The target was the Stress responsive A/B Barrel Domain protein from Photorhabdus.

Target sequence: MIRHILLLKFAPEIQEQQLTTIRDTAISMPHQIKGISSVVEWGGNVSSENKNKGFTHAITMTFDDQKAISNYLSHPAHDKLKDLLTDSVDDIIVFDYEV

Starting nanobody (VHH), numbered sequentially along the chain: QVQLQESGGGLVQAGGSLRLSCTTSGRTFGIFQVSWFRQAPGEEREFVGAILVRTGSTYYADSVKGRFTISRDNAKNTFYLQMNSLKTEDTAVYYCAAFTVRGSGTDAILIVYWGQGTQVTVSS

Predicted starting complex, target first:
């Protein structure tokens, strides 16, 4: 299995409604895209260490294999999430690892 | 709870058009997205398209892009799938699904409500 992590640094002007739309779009993906092996997680930073470097939220997905990630990257639901993020983030970190 | 009822399915010749309806009722306030899916015999359910309720933004599977359009009645909880230039490979049972969220923040839980489906048959 492959874990796919997005760390999000939002533009300062981000509205609550934009955050909610991104969350809802992300958590809906397992019903629309085959090969996502678990619930999609959405979380805000709760670390007190002050090392988040302006990244305040995370999206975590787990995929069955590399073919499942390829299918995800070309899926229209992924394109929608990407468009929403592009309009809302100042920066994004993507990190994938085997589980 | 949300209830969904599809209608408008039937038999149509290739190249023709159909409009499917999805009427939502019950606790519809929490619906953030309505999606259409289809399932042909012996195949897995396939994503067709979706509409984000708040913004009206739509997106579609590549196989139907340019031929299918999702819209909403302004005054009612009814969503439409307009299917144009129909092909025999579009033959399937079509479902609408309402995507809702309960809770907030990191405790938000997705709940999906499904209709019973409506048959679309495209003859050559």
């Amino acid at each position: 299995m492959i874990r796919h992590i997005l760390l999000l640094k939002f533009a300062p002007e981000i509205q609550e409604q934009q955050l909610t739309t991104i969350r809802d779009t992300a958590i809906s993906m397992p019903h629309q895209i085959k090969g996502i092996s678990s619930v999609v997680e959405w979380g805000g930073n709760v670390s007190s260490e002050n090392k988040n470097k302006g990244f305040t939220h995370a999206i975590t997905m787990t995929f069955d294999d590399q073919k499942a990630i390829s299918n995800y990257l070309s899926h229209p639901a992924h394109d929608k999430l990407k468009d929403l993020l592009t309009d809302s983030v100042d920066d994004i970190i993507v990190f994938d690892y085997e589980v | 709870q949300v209830q969904l009822q599809e209608s408008g399915g039937g038999l149509v010749q290739a190249g023709g058009s159909l409009r499917l309806s999805c009427t939502t009722s019950g606790r519809t306030f929490g619906i953030f997205q309505v999606s259409w899916f289809r399932q042909a015999p012996g195949e897995e359910r396939e994503f067709v398209g979706a509409i984000l309720v708040r913004t009206g933004s739509t997106y579609y599977a590549d196989s139907v892009k340019g031929r299918f359009t999702i819209s909403r009645d302004n005054a009612k909880n009814t969503f439409y799938l307009q299917m144009n230039s129909l092909k025999t490979e579009d033959t399937a049972v079509y479902y609408c699904a309402a995507f809702t969220v309960r809770g907030s923040g990191t405790d938000a839980i997705l709940i999906v409500y499904w209709g019973q489906g409506t048959q679309v048959t495209v003859s050559s």

All structures and binding outcomes described here were predicted by computation, and none was measured in an experiment.

Round 1 made two replacements in the binder's CDR3, I109K and L110V. I109 had no consistent contact with the target, while L110 rested against I27, S28 and H31 on a target helix. The pair was predicted to improve binding, and this design became the template, the best so far and the base for further replacements. V110 kept all three of the leucine's partners, and K109 just reached target I27. A smaller hydrophobic side chain seemed sufficient to cover this patch, although the gain could not be assigned to either replacement alone.

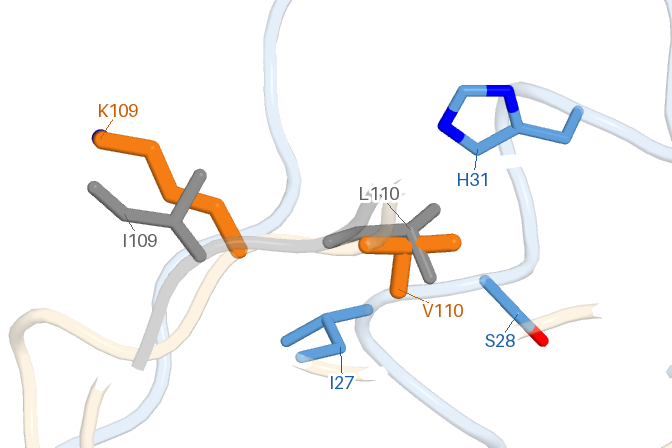
L110V and I109K beside target I27, S28 and H31, with old side chains in gray, new ones in orange and target residues in blue. Throughout, dashed lines are the polar contacts of just the one model drawn; the description keeps to bonds found in a majority of the models.

Round 2 combined F32N, S35V, R54N and G105V. In CDR1, F32 lay against target D24 and S35 grazed target Q32. In CDR2, R54 leaned on target Q17, and in CDR3, G105 lightly touched target R23 and W42. Together the replacements were predicted to impair binding severely, and the template was kept. The variant could not be placed reliably on the target, so its contacts were unknown. Exchanging two large side chains for asparagine may have removed useful packing, but either valine could also have contributed.

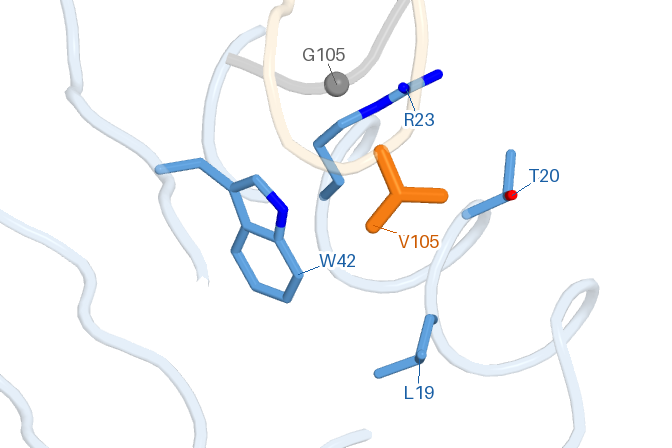
G105V with target L19, T20, R23 and W42.

Round 3 tested T106P alone, at a CDR3 position where threonine brushed target W42 and G43. It was predicted to improve binding and was carried into the template. P106 had only a light contact with W42, so the contacts did not explain the gain. Because proline restricts the backbone, it may have held the loop in a shape suited to the target.

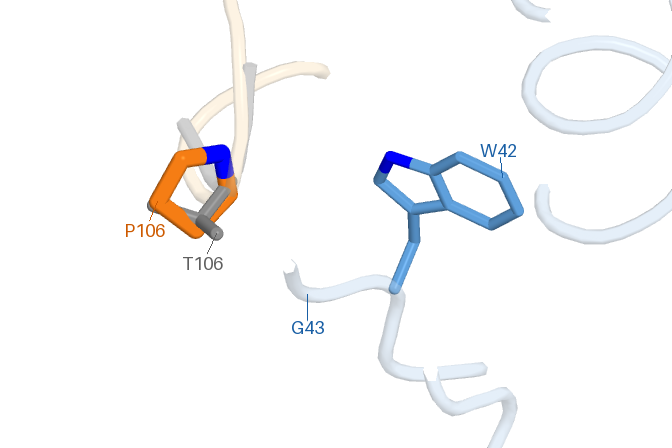
T106P next to target W42 and G43.

In round 4, R54S was paired with V110L. R54 had both packed against target Q17 and hydrogen-bonded to it, and V110 had covered target I27, S28 and H31. The pair was predicted to impair binding greatly and was discarded. No dependable model of the complex emerged. Leucine had already fitted at position 110 in the starting design, which made the shortened side chain at 54 the likelier cause, though this round did not separate them.

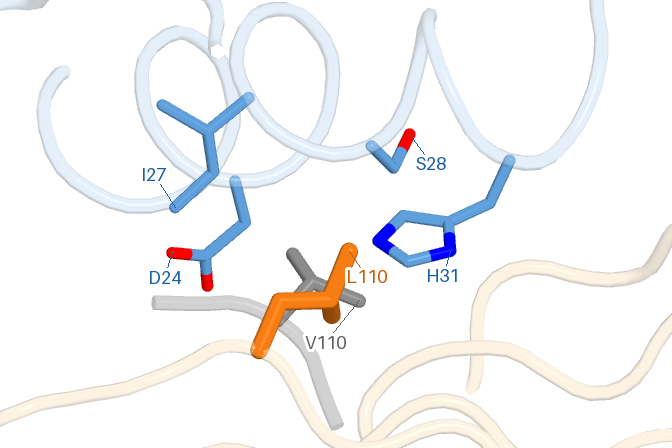
V110L, overlaid on the template's pose, with target D24, I27, S28 and H31.

Round 5 introduced F99Y and S104G in CDR3. F99 sat against target S28, H31 and Q32, whereas S104 only skimmed target R23. A large impairment of binding was predicted, and the template stayed as it was. The variant's position on the target was uncertain. The added tyrosine hydroxyl may have lacked room against the helix, or glycine may have made the loop too flexible.

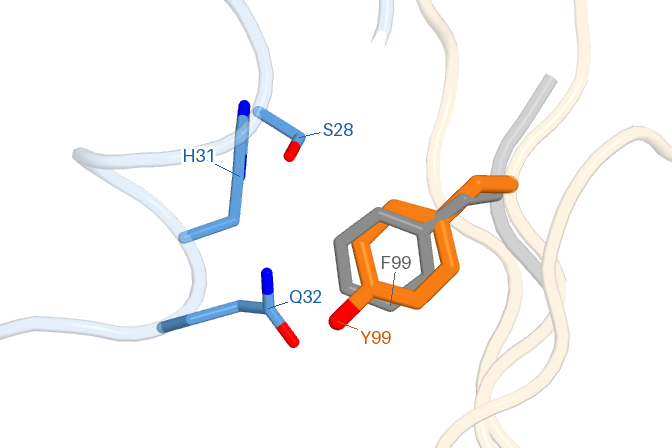
F99Y, superimposed on the template's pose, with target S28, H31 and Q32.

Round 6 brought together Q33F, R54Q, Y59V and V110S. Binder Q33 and Y59 each formed a hydrogen bond to target Q32, and Y59, in CDR2, also lay across P76, A77 and K80 on another target helix. R54 engaged target Q17, and V110 met target I27, S28 and H31. This set was predicted to impair binding heavily and was not kept. There was no trustworthy pose to inspect. Neither the phenylalanine nor the valine side chain could have supplied the hydrogen bonds to Q32, a plausible cost, but too much changed to single out a cause.

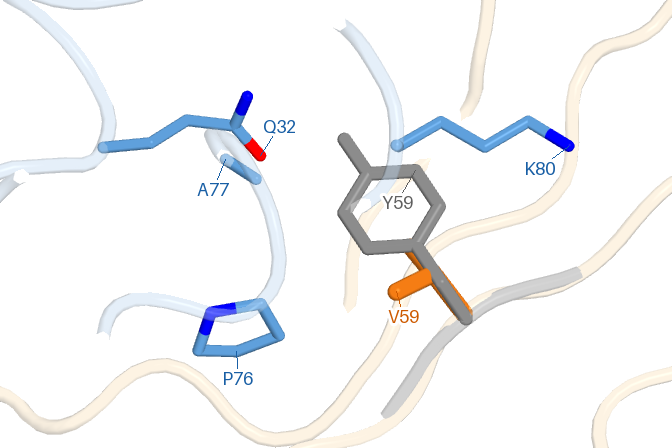
Y59V, placed on the template's pose, with target Q32, P76, A77 and K80.

The replacements in round 7 were Q33M, R54P, T55D and P106T. In the template, Q33 hydrogen-bonded to target Q32 and R54 to target Q17, T55 had no stable partner, and P106 grazed target W42. Predicted binding was essentially unchanged, so the template was retained. M33 and P54 packed against Q32 and Q17, respectively, without the hydrogen bonds. D55 just reached target L84, and T106 brushed W42 and G43. Elsewhere, binder V101 gained packing on target I27, while Q32 lost its hydrogen bond from S35 and its packing from F99. Nonpolar contacts may have offset the losses, and arginine at 54 was evidently dispensable in this combination.

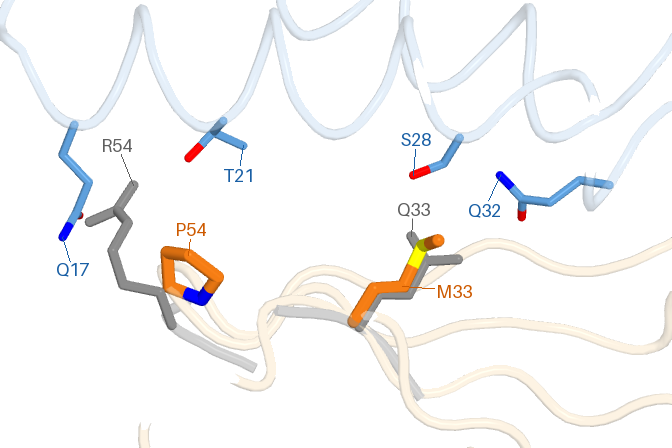
R54P and Q33M among target Q17, T21, S28 and Q32.

Round 8 made the single replacement R54S, at the arginine that lay against target Q17 and hydrogen-bonded to it. On its own, this was predicted to impair binding sharply, and the template stood. The complex could not be modelled with confidence. Serine was thus enough to account for the result of round 4. Since proline had been tolerated in round 7 without the hydrogen bond, the trouble may have been that serine offered too little surface to pack against Q17.

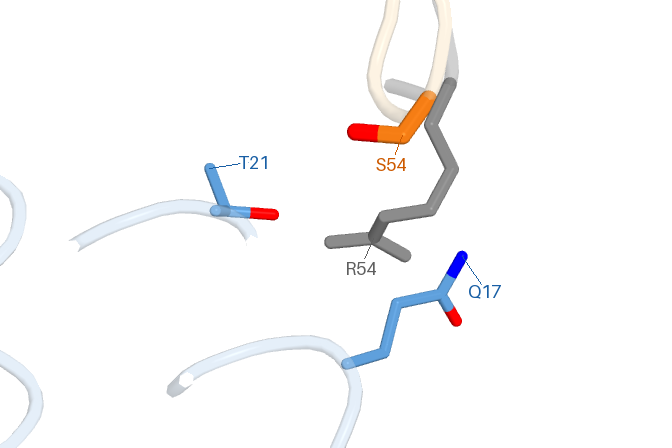
R54S, overlaid on the template's pose, near target Q17 and T21.

Round 9 joined R54P to V110L, altering the binder's contacts with target Q17 and with target I27, S28 and H31. Binding was predicted to be strongly impaired, and neither replacement was adopted. No reliable pose was available to explain the result. Each residue had been accommodated before, proline in round 7 and leucine at the start, which suggested that their effects depended on the surrounding sequence.

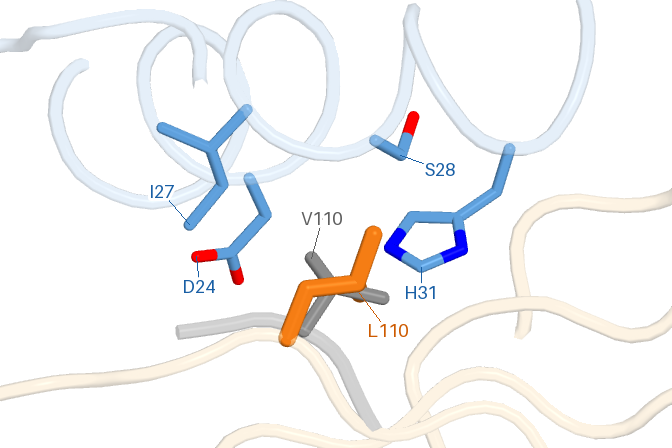
V110L, set onto the template's pose, beside target D24, I27, S28 and H31.

Round 10 tried R54L and Y59F in CDR2. R54 had hydrogen-bonded to target Q17, and Y59 had hydrogen-bonded to target Q32 while covering P76, A77 and K80. The pair was predicted to leave binding about the same, and the template did not change. L54 packed on Q17, and F59 kept the ring contacts but lacked the bond to Q32. Binder F32 gained contact with target S28, while S35 lost its hydrogen bond to Q32. Leucine fitted the idea that packing at position 54 mattered more than charge, and the tyrosine hydroxyl could be spared in this pairing.

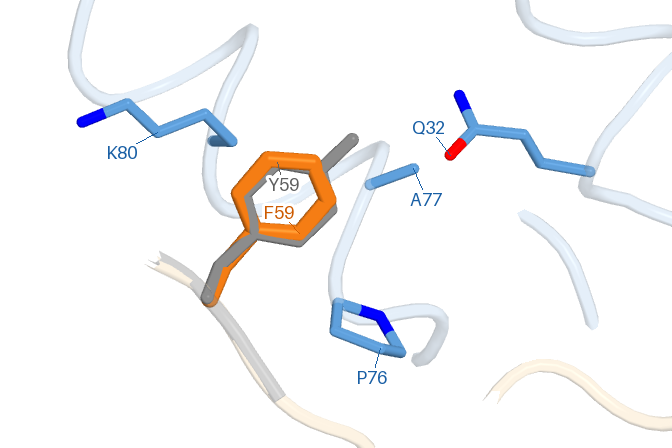
Y59F with target Q32, P76, A77 and K80.

Round 11 comprised F29S in CDR1, T55S in CDR2, and D107V and A108P in CDR3. Of the old residues, only A108 had a steady contact, against target R23. The combination was predicted to improve binding and became the new template. V107 now packed on E41 in a target strand, and P108 lay against target I27. S55 lightly touched target Q17 and T21, and S29 had no lasting contact.

Other binder residues shifted as well. F32 gained packing on target I27 and S28, and Q33 gained a hydrogen bond to S28, while R54 stopped packing on Q17, V101 on D24 and V110 on S28. Removing a negative charge near E41 and stiffening CDR3 with another proline were both plausible benefits, but no replacement was tested separately.

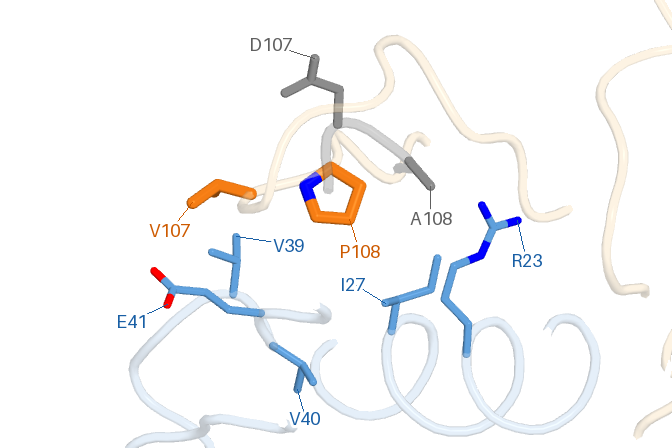
A108P and D107V with target R23, I27, V39, V40 and E41.

Round 12 applied Y59F alone to this template, where Y59 still hydrogen-bonded to target Q32 and rested on P76, A77 and K80. It was predicted to impair binding substantially, so tyrosine was kept. F59 preserved the packing but not the hydrogen bond. Binder F32 also lost its packing on target I27, Q33 its bond to S28 and L52 its packing on D24, although R54 packed on Q17 again. The hydroxyl appeared to help seat this template as a whole. The contrast with round 10 could have reflected either the different template or the R54L that accompanied it there.

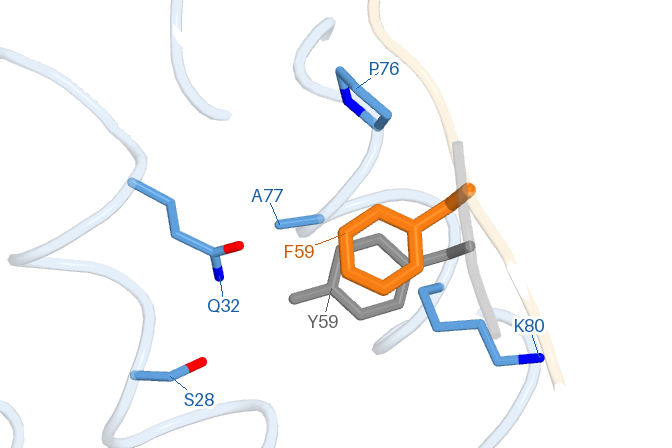
Y59F amid target S28, Q32, P76, A77 and K80.

Round 13 combined F32T, R54Y, S55R and F99N. F32 covered target D24, I27 and S28, and F99 continued along the same helix over S28, H31 and Q32. R54 had a backbone hydrogen bond with target Q17 and packed on T20, close to the similarly charged R23, while S55 grazed Q17 and T21. The prediction was for severely impaired binding, and the variant was dropped. It had no well-defined placement on the target. Taking both aromatic rings off the helix was a likely cost, though the bulky residues at 54 and 55 may also have interfered.

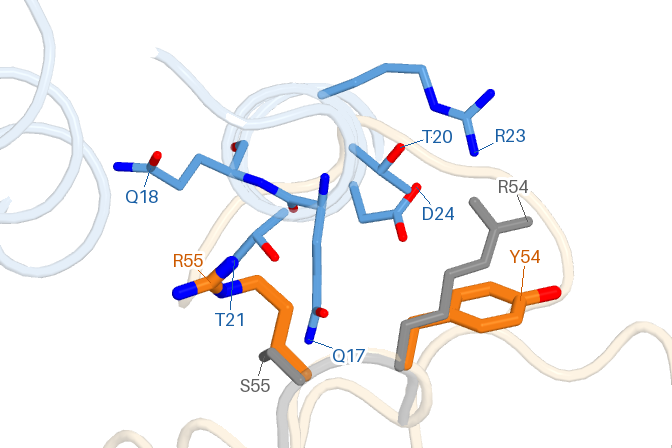
R54Y and S55R, superimposed on the template's pose, with target Q17, T20, T21, R23 and D24.

In round 14, S35N and A50L enlarged two binder residues beside target Q32, to which S35 hydrogen-bonded and which A50 only just touched. They were predicted to impair binding greatly, leaving the template in place. N35 kept the hydrogen bond, and L50 packed on target A77. Binder Q33 and L52 gained contacts with target K80, and R54 packed on Q17, but F32 lost its packing on I27 and S28, and Q33 its bond to S28. The extra bulk may have tilted the binder away from that stretch of helix.

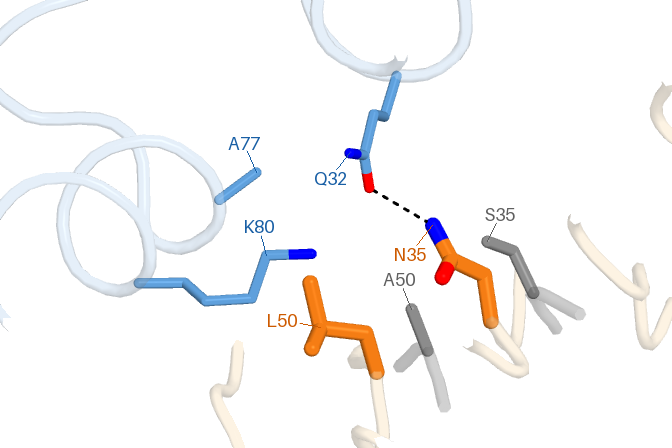
A50L and S35N near target Q32, A77 and K80.

Round 15 paired S55H with Y59V. S55 had skimmed target Q17 and T21, and Y59 had bridged target Q32 and the patch of P76, A77 and K80. Binding was predicted to be heavily impaired, and the template was retained. H55 packed on T21, while V59 reached P76 and K80 but neither A77 nor Q32. Packing was also lost between binder F47 and target P76, L52 and D24, and F99 and Q32. Valine was probably too short to bridge the two helices, although a cost from histidine could not be excluded.

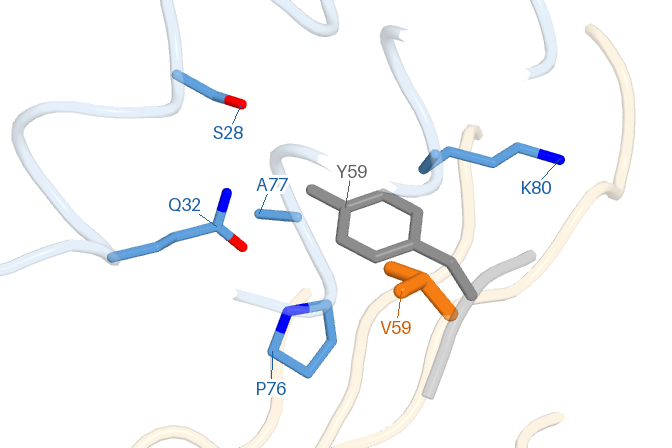
Y59V with target S28, Q32, P76, A77 and K80.

Round 16 made S57D and Y59F. S57 had hydrogen-bonded to target K80, and Y59 had bonded to target Q32 and lain on P76, A77 and K80. The pair was predicted to impair binding by a wide margin and was not adopted. Its contacts could not be established. Aspartate might in principle have paired with K80, but nothing suggested that it made up for Y59F, which had already been costly on this template.

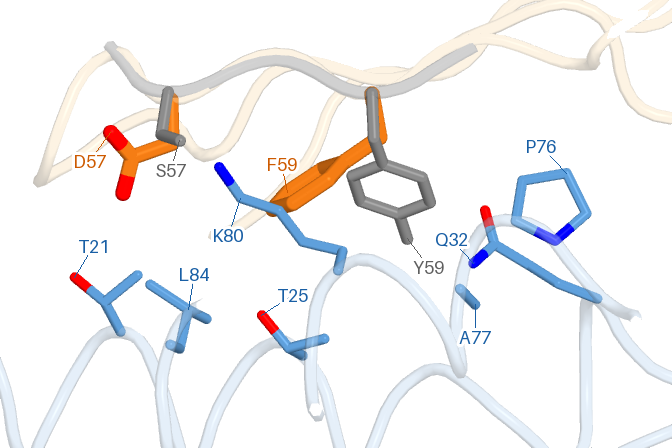
Y59F and S57D, overlaid on the template's pose, with target residues including Q32, P76, A77, K80 and L84.

The best design overall was the template from round 11, carrying F29S, T55S, T106P, D107V, A108P, I109K and L110V. It was predicted to bind far better than the starting nanobody, with moderate confidence in the modelled interface.

Final sequence: QVQLQESGGGLVQAGGSLRLSCTTSGRTSGIFQVSWFRQAPGEEREFVGAILVRSGSTYYADSVKGRFTISRDNAKNTFYLQMNSLKTEDTAVYYCAAFTVRGSGPVPKVIVYWGQGTQVTVSS

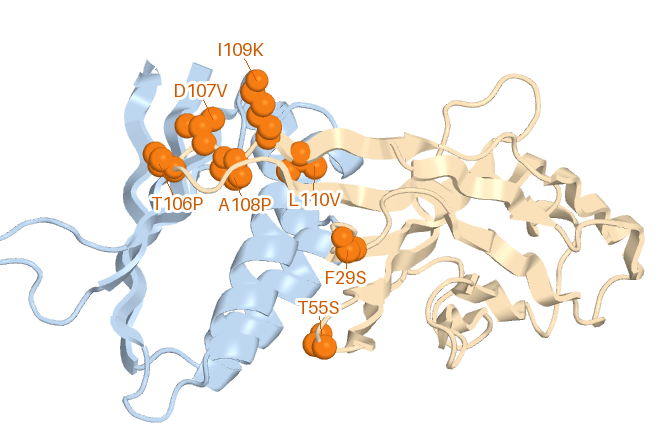
The whole final complex, with the target in pale blue, the binder in pale orange and side chains that differ from the start as orange spheres.

The predictions favored a binder that surrounded target Q32, with hydrogen bonds from Q33, S35 and Y59 and aromatic packing from F37, F47 and F99. Tyrosine at 59 had the most direct support, since its ring covered target P76, A77 and K80 and removing just its hydroxyl was costly in the best design. Along the target helix from D24 to H31, the models favored aromatic rings at binder positions 32 and 99 and compact nonpolar residues at 108, 110 and 112. Proline at 106 helped on its own, whereas valine at 107, against target E41, arrived as part of a favorable group. Binder S57 added a hydrogen bond to target K80, and framework E44 a salt bridge to target K34.

The clearest things to avoid for predicted binding were loss of the Y59 hydroxyl in the best design, added bulk at 35 and 50 together, and serine at 54, a position where the tolerated residues all packed against the target. Every variant that replaced F32 or F99 also fared badly, though always alongside other changes. The predicted gains all included CDR3 replacements and left the binder residues around target Q32 intact.